Designing an antibody Fv against a Planctomycetales carboxypeptidase regulatory-like domain

One arginine stood out in this site, because both chains of the starting antibody met on it: the heavy chain with a glutamate, the light chain with a leucine. It lay on a glutamate-rich surface of the target, a carboxypeptidase regulatory-like domain-containing protein from a Planctomycetales bacterium. Every structure and binding outcome described here was predicted by computation, not measured.

Target sequence: MKSLHLMLPLSFCALLALGCGPSGPKTYTASGAVTFDGQPVESGEIIFRAADGAAASWEGKIEGGKYSLQATAGAKRVEITARRQTASPAAADSGEPAIQFESYIPEQYNEKSTLTAEVSADGDNVFDFNLTP

Starting Fv: VH: QVQLQESGAEVMKPGASVKISCKATGYSINRHWMEWVKQRPGHGLEWIGEIRPAFDSTYYNEKFKGKATFTADTSSNTAYMQLSSLTSEDSAVYYCARDYGGLDYWGQGTTLTVSS VL: DIELTQSPATLSVTPGDSVSLSCRASQSISKGLHWYQQKSHESPRLLIKYASTLESGIPSRFSGSGSGTDFTLSINSVETEDFGMYFCQQDKVLPTTFGGGTKLEIK

The two are predicted to dock like this:
Amino acid sequence: MKSLHLMLPLSFCALLALGCGPSGPKTYTASGAVTFDGQPVESGEIIFRAADGAAASWEGKIEGGKYSLQATAGAKRVEITARRQTASPAAADSGEPAIQFESYIPEQYNEKSTLTAEVSADGDNVFDFNLTP
Amino acid sequence: QVQLQESGAEVMKPGASVKISCKATGYSINRHWMEWVKQRPGHGLEWIGEIRPAFDSTYYNEKFKGKATFTADTSSNTAYMQLSSLTSEDSAVYYCARDYGGLDYWGQGTTLTVSS
Amino acid sequence: DIELTQSPATLSVTPGDSVSLSCRASQSISKGLHWYQQKSHESPRLLIKYASTLESGIPSRFSGSGSGTDFTLSINSVETEDFGMYFCQQDKVLPTTFGGGTKLEIK
């Protein structure tokens, strides 16, 4: 039946995701909380890199101490960076208010990171990172 | 292998604008901050600012606010810096550089000469 | 802005000598200090990151030390390829800043 054939491909596409989804490797949502010295990282960046030396990476913003990103399954090396506003000592000496930004996440959590996440097709993929000075 | 290729030397008149390109190969510009640095003889190296294309985030040295504007085109893997209202003070070599625990890769430099 | 003061301005040495270059920050930057080499008509080249970590591909005769405000780049047994300019850079606080440089030249 031609009308059933048309309904079947659309319904099967929605149910089976065949021919309706994007080409490429399947991704999964990874999410969680990020703290530094017990405080939420209010604004920052988190990167999941393939742990096997491949160049693939997946990025998310940290907002209000939380992040969400899409990544393929497998082991990931995780990098976290953030800046915060500070008062400039030199501007304070001049008597004028000034705002500077400083990087405050130690290199052991970014350039030299050993943080990991194992992204699973079967899990909820919640990974919290509680960073220390 | 990572490489940053900048656009060619420019000779400009005062008051003009110029756009310098920095094409990356060997990595995605979304993965790192891209830095812009000015070098004049006798004035050393000055940081102009940076862009993180993945988040469309920019930071400018206060000295260059209103002078420099950063953009990026992730489809061509190219970062851009526009310099406006050129003066002789803008004559310099301009570098793009990738930030990954220091500036680990640099463009070859773009020489800008501003003369009347 | 954090000022980085490099000294001396110029070092004149013979190949085989060992040298130390100083970089002093106007306030503490912890280990947020990087070292670069720039040869005539070339772009800067990263040598040392985070005060003491040798960049991949840089000869082991280069080393860095320091934390806080006082930092040193050391070159054991200078080779002819080492002559040029050396800059320190801090990236702990924006705006990131560079030292004025030390010229390493042949005696």

H: and L: mark the antibody's heavy and light chains, and residues without a prefix belong to the target. Numbering is sequential along each chain.

Round 1 made the substitution H:R31->L in CDR-H1, where the arginine had hydrogen-bonded to S57 and the backbone of A55. The variant was predicted to bind better and became the baseline. The leucine lay against I47, S57 and E59, and neighbouring H:H32 gained a hydrogen bond to R49. Covering the nonpolar I47 was probably worth more than polar bonds that had to compete with water.

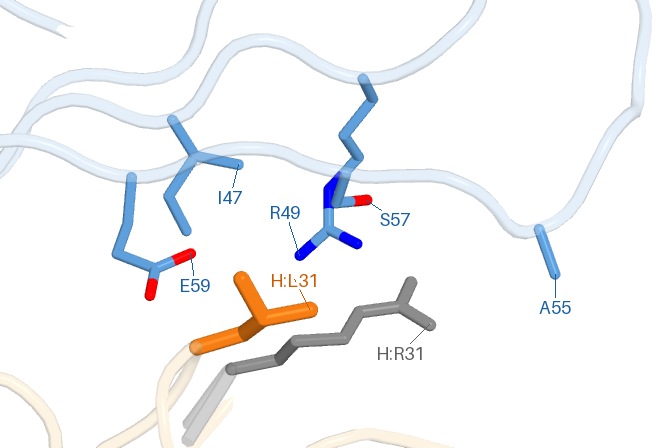
Close-up of H:R31->L, with the old side chain in gray, the new one in orange, and target residues including I47, S57 and E59 in blue. These views use one predicted model apiece and draw its polar contacts as dashes; some don't hold up in repeat predictions, and the text doesn't count them.

Round 2 tried L:K92->L in CDR-L3. The lysine had bonded to the backbone of S103 through both its main chain and its side chain. The result was a large predicted loss, and the complex could not be modelled reliably. Leucine has no side-chain hydrogen-bond donor, which this particular baseline may have needed.

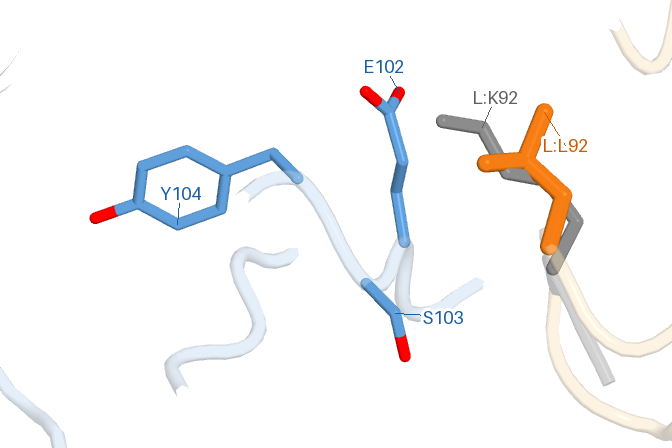
L:K92->L beside target residues E102, S103 and Y104.

Round 3 moved next door with L:V93->I, replacing a valine that rested on Q100. This was predicted to improve binding and was kept. Isoleucine reached E102 as well as Q100, and L:K92 gained a salt bridge to E102. The extra carbon likely let the loop fit more closely along this target strand.

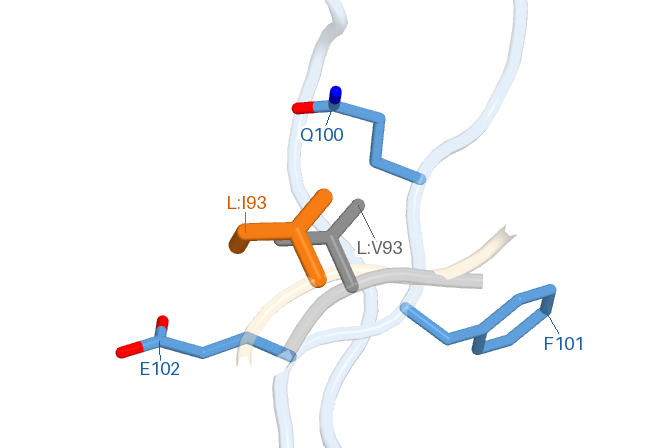
L:V93->I with target residues Q100, F101 and E102.

Round 4 repeated L:K92->L on the new baseline, where the lysine now packed and paired with E102 besides bonding to S103. The variant was expected to be a much weaker binder. No dependable binding geometry emerged, so the loss of the lysine's polar contacts was only a plausible cause.

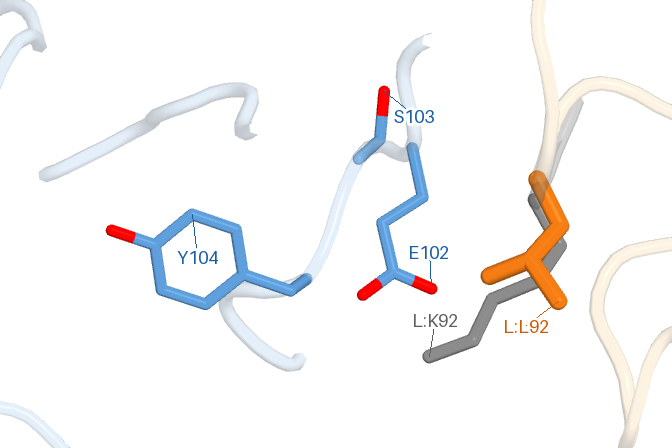
L:K92->L next to the target stretch from E102 to Y104.

Round 5 combined H:Y100->V + L:K49->E + L:K92->N. The CDR-H3 tyrosine had hydrogen-bonded to R77 and E79 and lain against E79 and E111. Framework residue L:K49 had formed a salt bridge with E111, while L:K92 had held E102 and S103. The combination badly underperformed in silico and gave no trustworthy structure. A glutamate facing E111 might have been repelled, but no single substitution could be blamed.

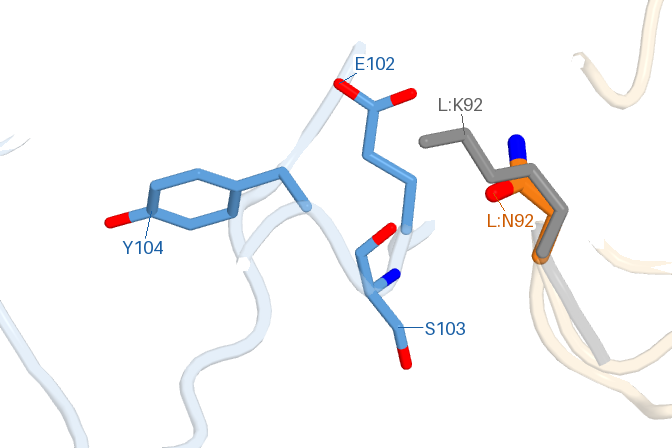
The L:K92->N substitution, shown with target residues E102, S103 and Y104.

Round 6 tested L:T53->V in CDR-L2, where threonine had touched K112 and hydrogen-bonded to it. The design was predicted to bind worse. Valine kept the packing but lost the bond. Since the two side chains are nearly the same shape, the target lysine seemed to prefer a polar partner.

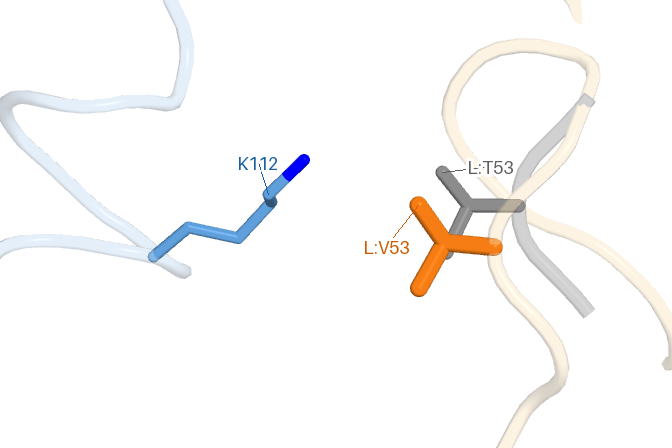
L:T53->V alongside target residue K112.

Round 7 made H:Y100->F, at the tyrosine that bonded to R77 and E79 and leaned on E111. This was predicted to impair binding severely, and the Fv could not be placed with confidence. Only a hydroxyl had been removed, which suggested that its hydrogen bonding anchored CDR-H3 among these charged residues.

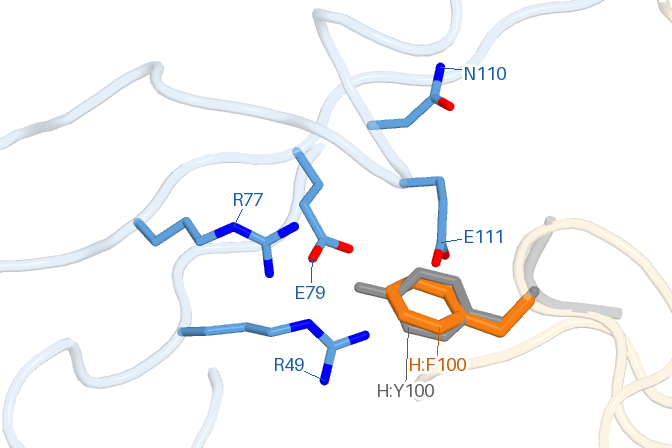
H:Y100->F among target residues including R77, E79 and E111.

Round 8 introduced H:G101->R + L:K31->L + L:Y50->R. The CDR-H3 glycine had only grazed E111, the CDR-L1 lysine had formed a salt bridge with E107, and the CDR-L2 tyrosine had rested on that same glutamate. A large predicted loss followed, with no credible model of the complex. Crowding by the arginines or disruption around E107 could have been responsible, but the effects could not be separated.

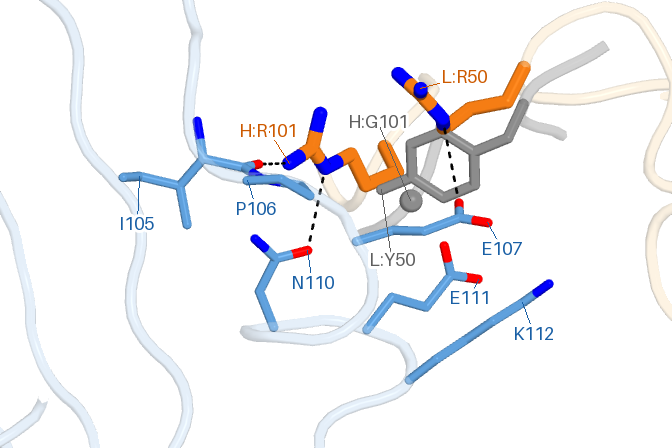
H:G101->R + L:Y50->R near target residues including E107, E111 and K112.

Round 9 tried L:G32->N in CDR-L1, at a glycine with no persistent target contact. It outperformed the baseline in silico and was carried forward. The asparagine made no lasting contact either, but L:D91 gained a backbone hydrogen bond to S103. The benefit may have been indirect, through the positioning of CDR-L3.

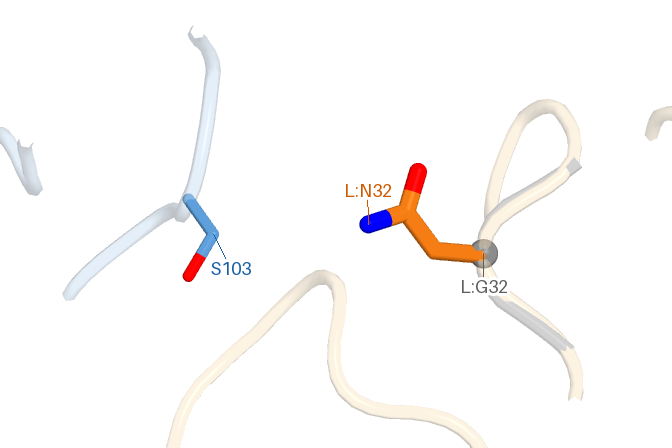
L:G32->N, with target residue S103 drawn.

Round 10 made H:R52->G in CDR-H2, where the arginine had lain against E45 in a salt bridge. The variant was predicted to bind far worse, and its placement on the target was uncertain. Glycine offered neither charge nor bulk to E45, and may also have loosened the loop.

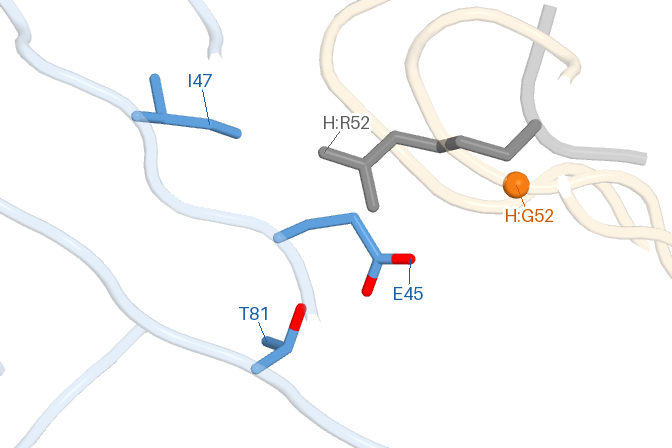
H:R52->G with target residues E45, I47 and T81.

Round 11 stayed in that loop with H:F55->L. The ring had spread across E45, E59, G60 and K61. A much weaker binder was expected from this change. Leucine added a backbone hydrogen bond to K61 but no longer reached E59. Elsewhere, H:Y59 came off R83 and the salt bridge from L:K92 to E102 broke. The broad, flat ring probably helped seat the whole Fv.

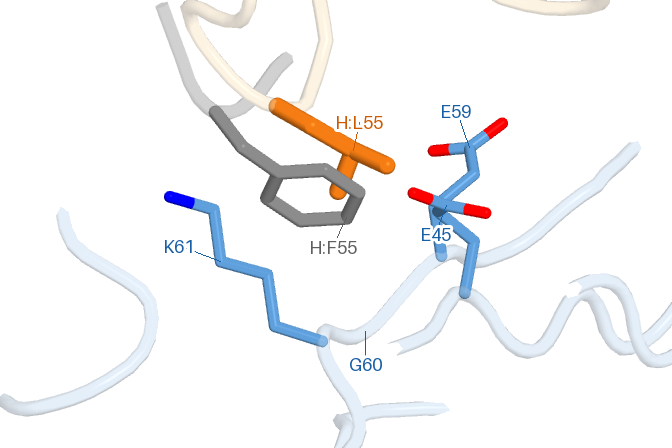
H:F55->L against target residues E45, E59, G60 and K61.

Round 12 tested H:H32->Y, at the CDR-H1 histidine that hydrogen-bonded to R49. It underperformed in silico by a wide margin. Tyrosine kept the bond and added packing on R49, yet H:R52 lost its packing on E45, H:Y59 left R83, and L:K92 lost its salt bridge to E102. The larger ring apparently gained local contact at the expense of the wider fit.

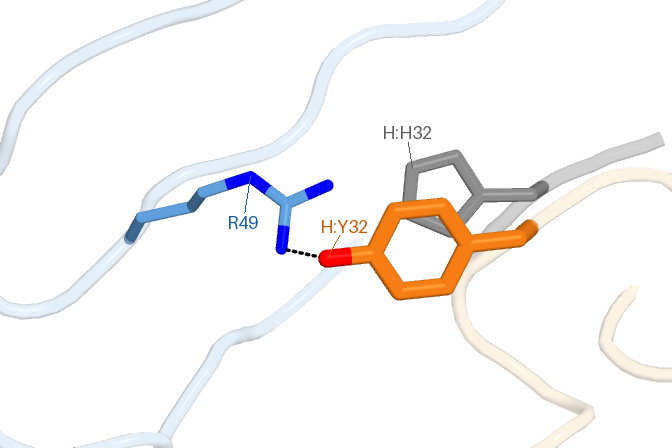
H:H32->Y beside target residue R49.

Round 13 made H:D99->N in CDR-H3, where the aspartate had no stable contact with the target. Predicted binding was essentially unchanged, so the baseline stood. Asparagine likewise made no steady contact. H:R52 gained a hydrogen bond to T81 and L:K31 a salt bridge to E107. Against that, H:R52 stopped packing on E45, H:Y59 left F101, and L:D91 released S103. These shifts may simply have cancelled out.

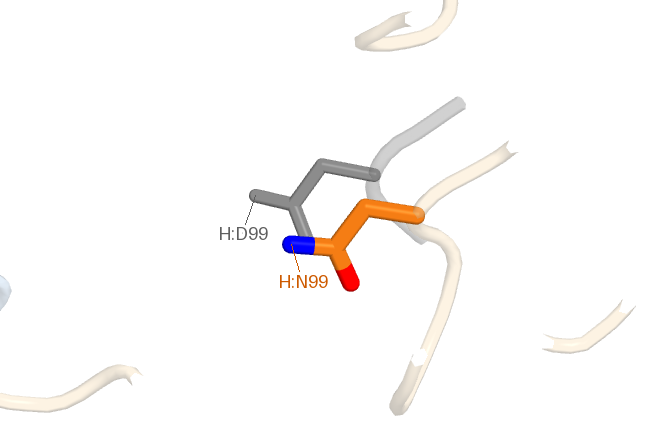
H:D99->N, with no target residue near enough to be drawn.

Round 14 joined H:R52->L + L:T53->Y + L:K92->H. The old residues had supplied, respectively, a salt bridge to E45, a hydrogen bond to K112, and a salt bridge to E102 plus bonds to S103. The set was predicted to impair binding greatly. The new side chains still touched those partners, and histidine kept the S103 bonds, but the salt bridges and the K112 bond were gone. The Fv also shifted, and L:D91 lost its bond to S103. Packing seemingly could not replace all that polar pairing at once.

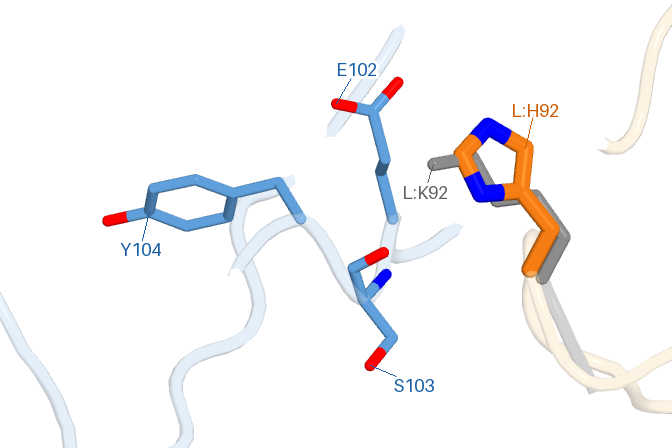
The L:K92->H substitution with target residues E102, S103 and Y104.

Round 15 combined H:D99->N + L:T53->D + L:K92->L. The aspartate had lacked a steady target partner, the threonine had bonded to K112, and the lysine had engaged E102 and S103. This brought a predicted gain and a new baseline. L:D53 formed a salt bridge with K112 despite sitting near the like-charged E107, while L:L92 packed on E102 and kept the main-chain bond to S103. H:N99 still had no steady partner, but H:W33 met R83 and H:R52 bonded to T81. Lost were the packing of H:L31 on S57 and of H:R52 on E45, and the L:D91 bond to S103. The new salt bridge may have offset the leucine that had fared so poorly alone, but L:T53->D was never tested by itself.

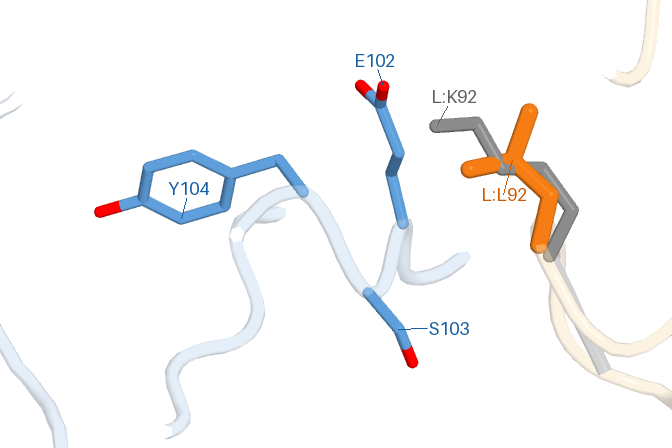
The L:K92->L substitution, drawn with target residues E102, S103 and Y104.

The round 15 design was the best overall. It carried H:R31->L + H:D99->N + L:G32->N + L:T53->D + L:K92->L + L:V93->I, had a confidently modelled interface, and was predicted to bind far better than the start.

Final Fv: VH: QVQLQESGAEVMKPGASVKISCKATGYSINLHWMEWVKQRPGHGLEWIGEIRPAFDSTYYNEKFKGKATFTADTSSNTAYMQLSSLTSEDSAVYYCARNYGGLDYWGQGTTLTVSS VL: DIELTQSPATLSVTPGDSVSLSCRASQSISKNLHWYQQKSHESPRLLIKYASDLESGIPSRFSGSGSGTDFTLSINSVETEDFGMYFCQQDLILPTTFGGGTKLEIK

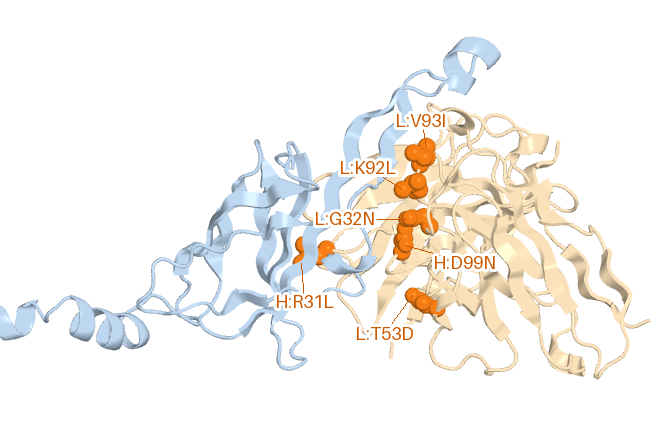
The whole final complex, with the target in pale blue, the binder in pale orange, and side chains that differ from the start as orange spheres.

Against this target, the predictions favored tyrosine at H:100 for R77 and E79, arginine at H:52 for E45, and phenylalanine at H:55 across the E59 to K61 strand. They preferred aliphatic packing from leucine at H:31 and isoleucine at L:93, a polar or acidic residue at L:53 facing K112, and asparagine over glycine at L:32. R83 remained held by H:E50 and L:L94, and E111 by L:K49, though none of those binder positions was varied alone. The predictions argued against removing the H:Y100 hydroxyl, stripping H:R52 of its side chain, trading the H:F55 ring for leucine, or enlarging H:H32 to tyrosine. At L:92 they favored lysine over a lone leucine substitution, accepting leucine only alongside H:N99 and L:D53.